The target is a PTS EIIB type-3 domain-containing protein from Coriobacteriales: MKKVVVCCTMSVTSSLLVIKMREIIEQRGLDIDIEALPASDAVNEISNADLIMLAPMVSDAKEAFEGAGAKKVVVITSDNYLNYRASDVLDQAVLALDE

The starting design is an 87-residue minibinder: SAKELRKFYIDATKESGQRVIDFLKKNGEEKDVKDFKKVVNKLVKELEEGPDDEEELVKLFKKSVEEFTRGFLKPFIRILREMAANN

Here is the predicted structure of the unmutated complex.
């Protein structure tokens, strides 16, 4: 089971995206647990998360998450995030997890 | 309705704001807490005084989220870097 955290500053902004991603994860039979967390909670998951996906508004924190020990950190593009392109974001997550 | 949406946005701002304040109290400095409380109070007041039209209120909240993020991100990055340096 791979753990993915989608990080934003307010969880209300990423919840719909993550809900859509969970539906696709189930449909594809992927062994991925995905959760939307605000940045203040995502800090507590740095050692547990296999991947941290940053919303575009918090992209400046990427290096800081990496320096704090995050295994892998990627930034969701503004286009994919704002348009709820859950399949494309999930593809990004799977590629990052396979690296 | 606009009234229900306004209440939802105000409640979300206060709840998310308190989570950030708690984080800053635990990991940051007193100045970080003081500065961010000012941001939250300003944003709540702007939402309270915001438009009665749902579409305009949605636009206002998008700006509020951007300002909330800017108010939090600098001390957040500093704290993460300090955590990394102490490990």
């Amino acid at each position: 089971m791979k753990k993915v955290v989608v990080c934003c500053t307010m969880s209300v902004t990423s919840s719909l995206l993550v809900i859509k991603m969970r539906e696709i994860i189930e449909q594809r039979g992927l062994d991925i647990d995905i959760e939307a967390l605000p940045a203040s909670d995502a800090v507590n998951e740095i050692s547990n998360a296999d991947l941290i996906m940053l919303a575009p508004m918090v992209s400046d924190a990427k290096e800081a998450f990496e320096g704090a020990g995050a295994k892998k950190v990627v930034v969701i593009t503004s286009d994919n995030y704002l348009n709820y392109r859950a399949s494309d974001v999930l593809d990004q997550a799977v590629l990052a997890l396979d690296e | 309705s606009a009234k229900e949406l306004r209440k939802f946005y105000i409640d979300a701002t206060k709840e998310s704001g308190q989570r950030v304040i708690d984080f800053l109290k635990k990991n940051g400095e007193e100045k970080d807490v003081k500065d961010f409380k000012k941001v939250v109070n300003k944003l709540v007041k702007e939402l309270e005084e915001g438009p009665d039209d749902e579409e305009e209120l949605v636009k206002l909240f998008k700006k509020s989220v951007e300002e909330f993020t800017r108010g939090f991100l600098k001390p957040f990055i500093r704290i993460l870097r300090e955590m990394a340096a102490n490990n």

The site runs from the target's Thr9 and Met10 loop, past Ala39, Ser40, Asp41 and Val43, to a mostly nonpolar helical surface between Met57 and Ala68. The binder lays its third helix along this stretch, while its first helix reaches target Met10 and the patch around Ser40. All structures and effects here are computed predictions, judged at the interface, and none is measured.

## Variant 1: E30P, M83I, A84G

If the binder is given E30P, M83I and A84G, it is predicted to bind more strongly. Binder Ile83 and Gly84 only graze target Val43, Gly67 and Ala68, where their predecessors pack, and binder Asn87 gains a hydrogen bond to the backbone of target Ala68. Losing the alanine methyl may let the helix end settle differently, though no replacement is isolated, including the proline, which has no steady contact. This becomes the working design.

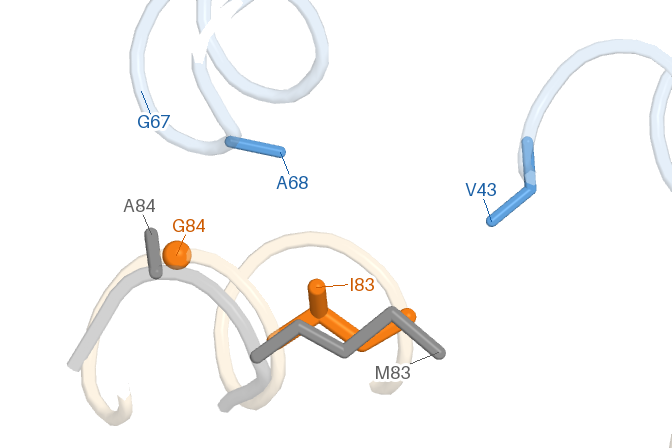
A84G and M83I are shown with old side chains in gray, new ones in orange, and target Val43, Gly67 and Ala68 in blue. The close-ups each come from a single predicted structure, whose polar contacts are dashed; the description keeps to bonds found in a majority of the models.

## Variant 2: F68L, L73F, G84L

F68L, L73F and G84L are predicted to render the binder far less potent than the working design. The variant cannot be placed reliably, so its contacts are unknown. Removing the ring that lies on target Thr9 and Met10 could be costly, as could added bulk against target Val58, Gly67 and Ala68.

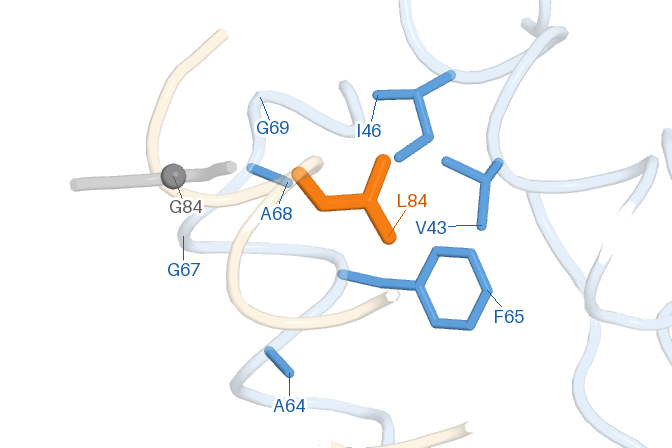
G84L is laid onto the working design's pose near target Gly67 and Ala68.

## Variant 3: F72Y, F76L, L80F, I83W

When it comes to F72Y, F76L, L80F and I83W, modelled binding gets much worse. No dependable arrangement emerges. In the working design, binder Phe76 and Leu80 share target Val43 and Phe65. Exchanging their shapes and adding a tryptophan nearby keeps the surface hydrophobic but plausibly spoils the fit.

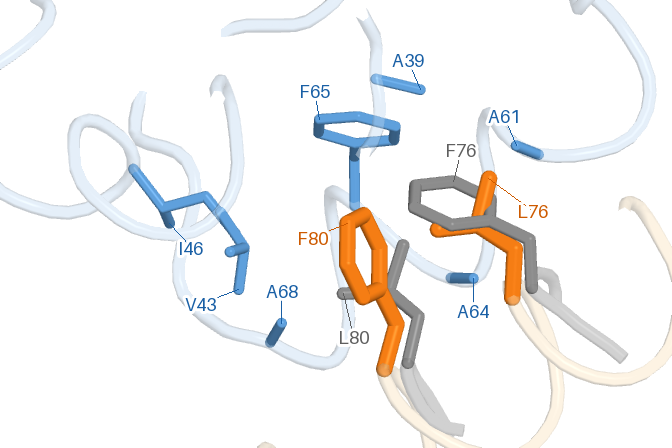
L80F and F76L appear with target Ala39, Val43, Ala64 and Phe65.

## Variant 4: L73F, L80I

With L73F and L80I, the binder is expected to bind much less tightly. Binder Phe73 keeps target Val58 and spreads onto Asp60 and Ala61, while binder Ile77 shifts from target Asp60 to Ala64. Binder Ile80, branched closer to the backbone than leucine, loses target Ala68. Either change could disturb the seating of the helix, and the ring's broader contact does not rescue the variant.

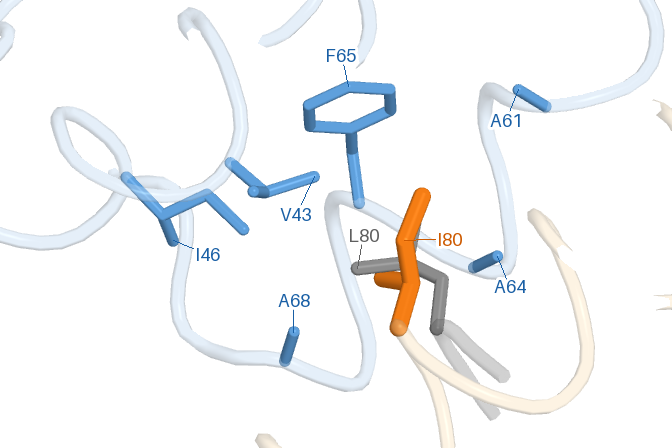
L80I is shown among target Val43, Ala64, Phe65 and Ala68.

## Variant 5: F8M, F72Y

When you put F8M and F72Y into the binder, predicted affinity falls. Binder Met8 gives up the phenylalanine's contact with target Val12. Binder Tyr72 stays on target Ala39 and trades packing on Thr9 for a hydrogen bond to its backbone, while binder Phe68 also leaves that threonine. The new bond apparently does not repay the lost packing.

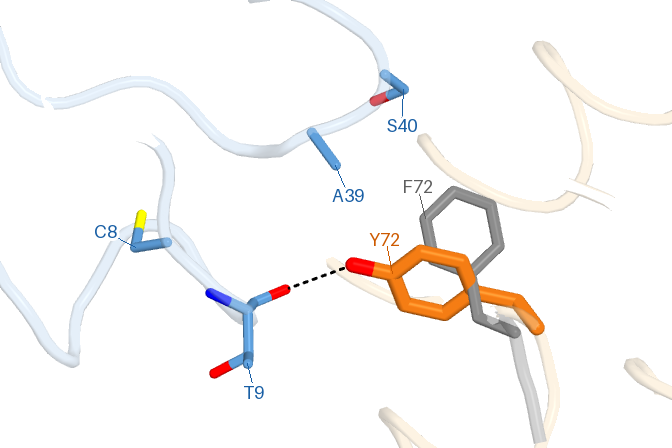
F72Y is shown beside target Cys8, Thr9, Ala39 and Ser40.

## Variant 6: E4L, K7Q, E54D, K74P

If the binder receives E4L, K7Q, E54D and K74P, it is predicted to bind more strongly. These positions in the first and third helices have no steady target contact before or after, so contacts do not explain the gain. An indirect effect on helix shape is possible. All four replacements join the working design.

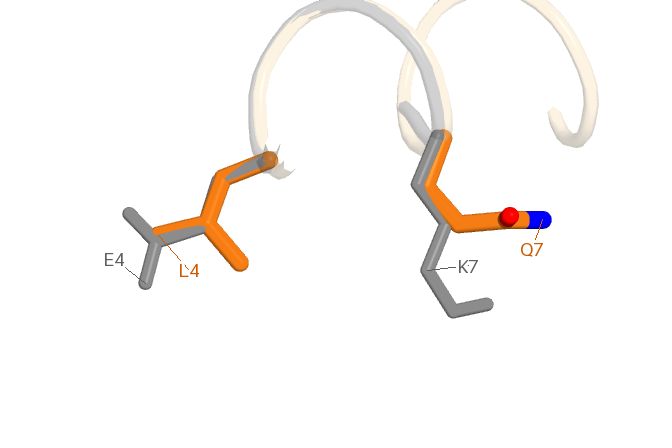
E4L and K7Q are shown, with no target residue near enough to draw.

## Variant 7: A12E, F72Y

A12E and F72Y are expected to leave the binder less potent. Binder Glu12 rests against target Val12, which the alanine only brushes. Binder Tyr72 contacts target Thr9 as well as Ala39, this time hydrogen bonding to the backbone of Ser40. Both replacements bring polar groups into the interface, and stripping their water may cost more than the new contacts return.

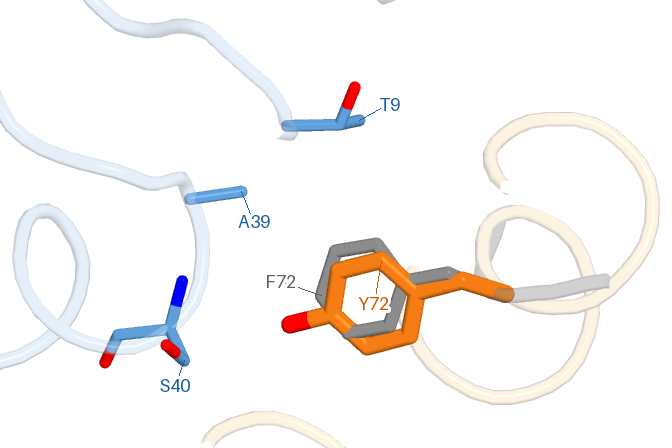
F72Y appears with target Thr9, Ala39 and Ser40.

## Variant 8: F8L, L80I, R81L, N87Y

As for F8L, L80I, R81L and N87Y, computed binding gets far worse. The complex is too uncertain to read. The variant removes the asparagine that bonds to the backbone of target Ala68 and repeats the isoleucine that loses the same alanine in variant 4, so a loosened helix end is one possible cause.

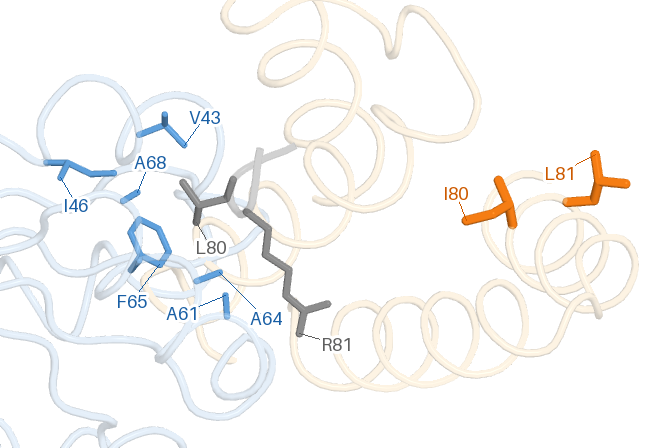
L80I and R81L are overlaid on the working design's pose near target Ala64, Phe65 and Ala68.

## Variant 9: T13I, G84A

With T13I and G84A, the binder is expected to bind less tightly. Both side chains make fuller contact, binder Ile13 with target Met10 and binder Ala84 with target Gly67 and Ala68. Yet binder Phe61 leaves target Met10 and Val12, and binder Asn87 loses its hydrogen bond. That fits the idea that binder Gly84 permits the bond, without showing which replacement causes the decline.

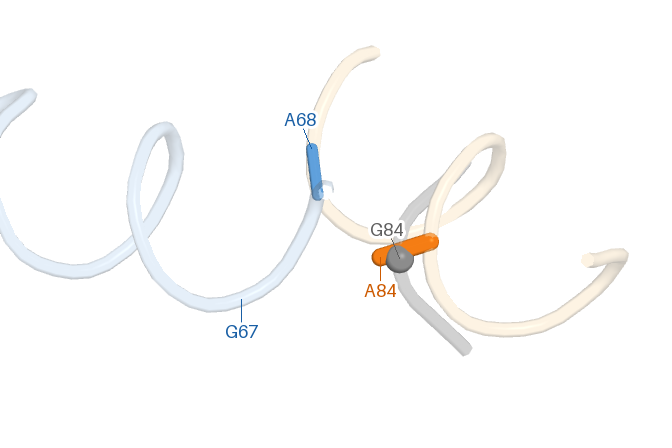
G84A is shown next to target Gly67 and Ala68.

## Variant 10: F8L, F68P, T69S, G84Y

When you introduce F8L, F68P, T69S and G84Y, predicted affinity falls steeply. The binder finds no convincing position. Proline removes the ring covering target Thr9 and Met10 and may distort the helix just there, while tyrosine may crowd target Gly67 and Ala68.

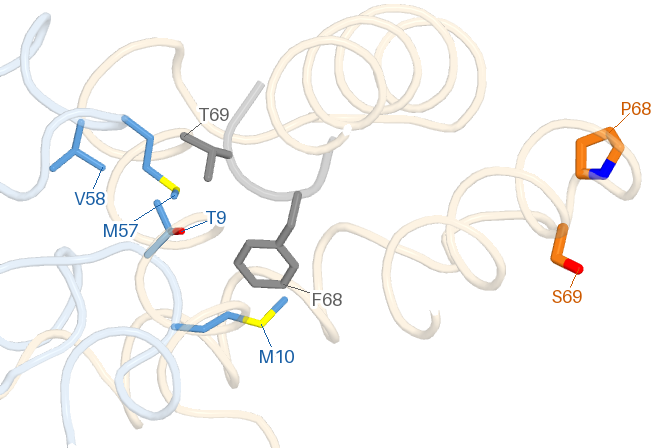
T69S and F68P are laid onto the working design's pose by target Thr9, Met10, Met57 and Val58.

## Variant 11: F23N, V65Y, T69S

If the binder carries F23N, V65Y and T69S, it is predicted to bind much less strongly. Each replacement sheds packing on the target: asparagine loses Val43, tyrosine loses Thr13, and serine no longer sits snugly against Thr9, although its hydrogen bond survives. This suggests that binder Thr69 uses its methyl as well as its hydroxyl, but its share of the decline is unknown.

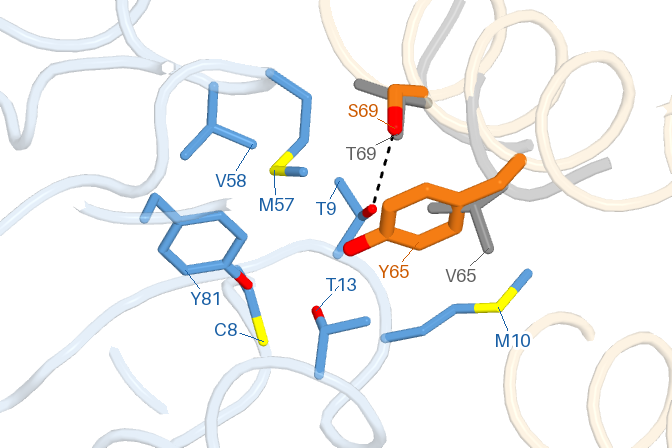
V65Y and T69S appear with target Thr9, Met10, Thr13 and Met57.

## Variant 12: F23M, F68R

F23M and F68R are predicted to make the binder far less potent. Binder Met23 loses target Val43, and binder Arg68 loses target Thr9 while bringing a charge near the nonpolar Met10. The disturbance seems to spread, since the salt bridge from binder Arg19 to target Asp41 breaks and binder Phe61 leaves target Met10 and Val12.

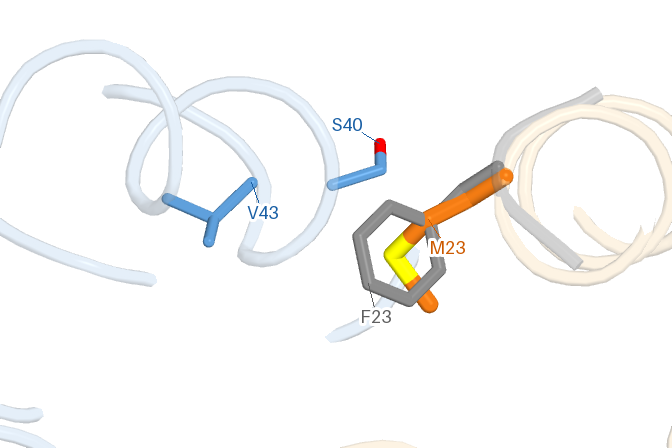
F23M is shown beside target Ser40 and Val43.

## Variant 13: F68Y, F76Y

When it comes to F68Y and F76Y, modelled binding gets much worse. Only two hydroxyls are added, yet no reliable complex results. Binder Phe76 normally sits among target Ala39, Val43, Ala61 and Phe65, whose side chains offer no hydrogen bond partner. A buried hydroxyl there is a reasonable suspect, though either ring could be responsible.

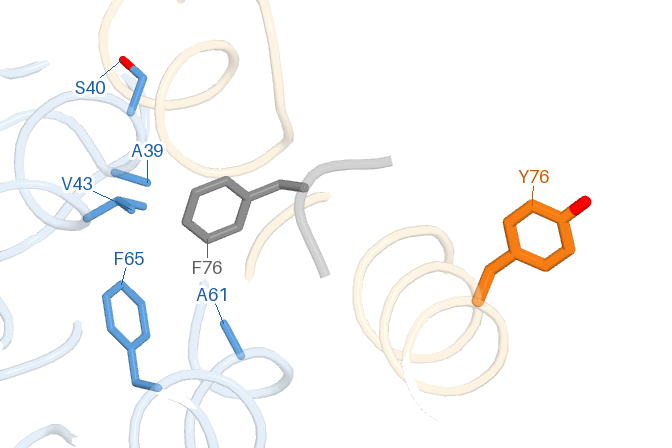
F76Y is overlaid on the working design's pose among target Ala39, Val43, Ala61 and Phe65.

## Variant 14: T13I, V20D

With T13I and V20D, the binder is expected to bind more tightly. Binder Ile13 again settles on target Met10, and binder Asp20 hydrogen bonds to target Ser40, where valine makes no steady contact. Binder Phe61 and Phe72 lose their packing on target Val12 and Ala39, respectively. A carboxylate suits a serine hydroxyl, and T13I also occurs in the lower-ranked variant 9, so the aspartate may matter, but it is never tested alone. Both replacements enter the working design.

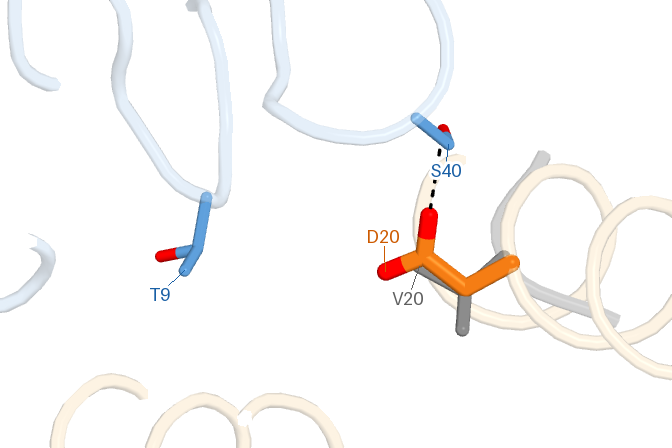
V20D is shown with target Thr9 and Ser40.

## Variant 15: V65Y, F68T, T69H, I83M

When you put in V65Y, F68T, T69H and I83M, computed affinity drops sharply. Binder Tyr65 merely skims target Met10, binder Thr68 has no steady contact, and binder His69 touches target Thr9 without the hydrogen bond. Packing on target Thr13, Met57 and Val58 goes too. Binder Met83 regains target Val43, which seems little compensation for losing the middle of the interface.

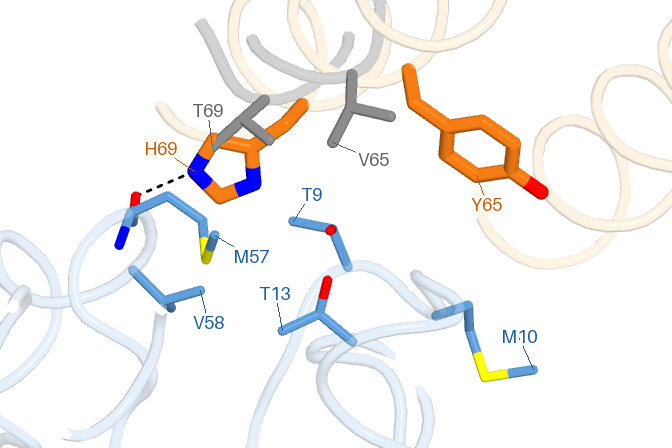
T69H and V65Y appear with target Thr9, Met10, Thr13 and Met57.

## Variant 16: F23L, F68I, F72I, L80V

If the binder takes F23L, F68I, F72I and L80V, it is predicted to bind far less strongly. Binder Leu23 loses target Val43, binder Ile68 loses target Thr9, and binder Val80 loses target Val43 and Ala68. The hydrogen bond from binder Asp20 also disappears. All four side chains remain nonpolar but shrink, probably leaving the interface underfilled.

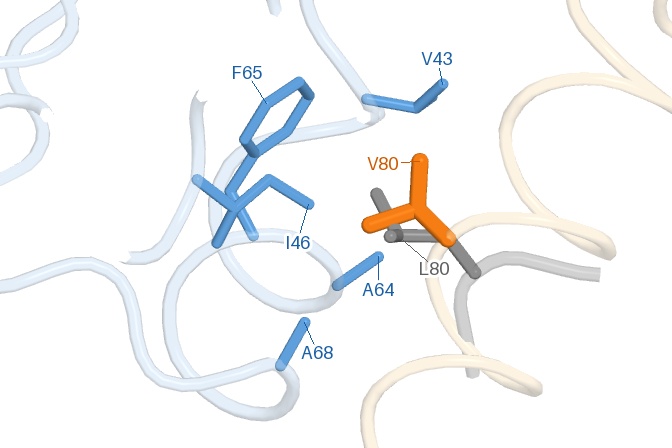
L80V is shown among target Val43, Ala64, Phe65 and Ala68.

## Variant 17: F68Y, F72S, L80F

F68Y, F72S and L80F are expected to render the binder much less potent. Its placement is uncertain, so there are no new contacts to interpret. F68Y and L80F each recur from other poorly placed variants, and a rigid ring may fit less well than leucine between target Val43 and Phe65.

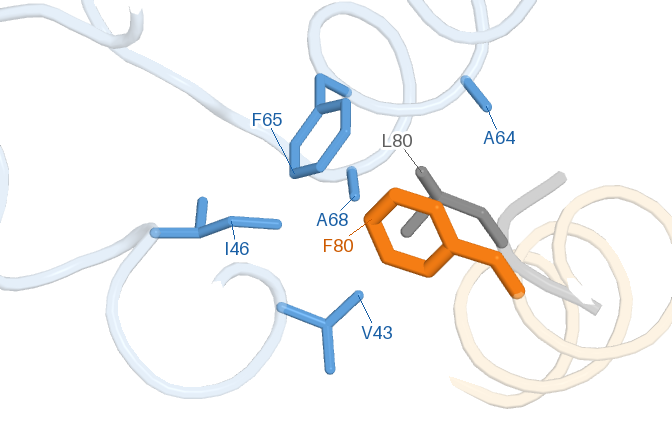
L80F appears with target Val43, Ile46, Phe65 and Ala68.

## Variant 18: F68W, L80M

As for F68W and L80M, predicted binding gets far worse. Binder Trp68 keeps target Met10 but loses Thr9, and binder Met80 keeps target Val43, Ala64 and Phe65 but loses Ala68. Smaller side chains lose these contacts too, which suggests that shape matters here beyond size or hydrophobicity.

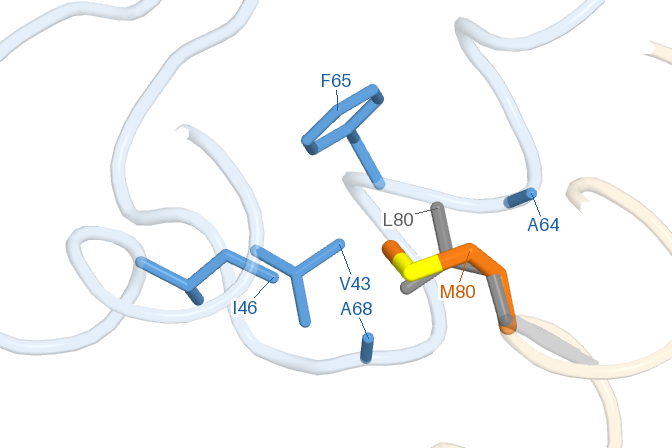
L80M is shown among target Val43, Ala64, Phe65 and Ala68.

## The final design and what the target wants

The best design is variant 14, which also carries the replacements of variants 1 and 6 and is predicted to bind far better than the start: SAKLLRQFYIDAIKESGQRDIDFLKKNGEPKDVKDFKKVVNKLVKELEEGPDDDEELVKLFKKSVEEFTRGFLPPFIRILREIGANN

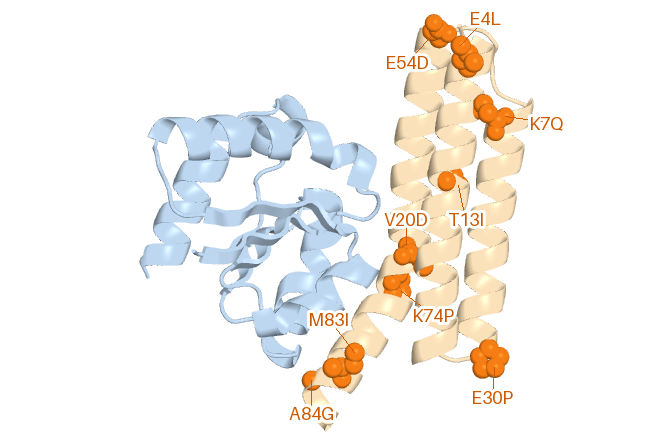
The whole final complex has the target in pale blue, the binder in pale orange, and side chains that differ from the start as orange spheres.

The predictions favor a closely fitted nonpolar stripe along the binder's third helix. Binder Val65 supplies a compact branch against target Met10, Thr13 and Met57, binder Phe68 a plain aromatic ring across target Thr9 and Met10, and binder Thr69 both packing and a hydrogen bond at target Thr9. Binder Leu73 and Ile77 add aliphatic cover for target Val58, Asp60 and Ala61. Around target Val43 and Phe65, the preferred shapes are the ring of binder Phe76 and the branched tip of binder Leu80.

On the first helix, they favor nonpolar packing from binder Ile13 on target Met10 and the reach of binder Phe23 to target Val43. Polar groups do best facing polar side chains, with binder Arg19 at target Asp41 and binder Asp20 at target Ser40. At binder position 84, glycine accompanies better outcomes than anything larger.

Because replacements always come in groups, these individual preferences are inferences. Taken together, the predictions argue against resizing the binder's central side chains, adding hydroxyls to its interface phenylalanines, putting charge on nonpolar patches, or crowding the end of its third helix.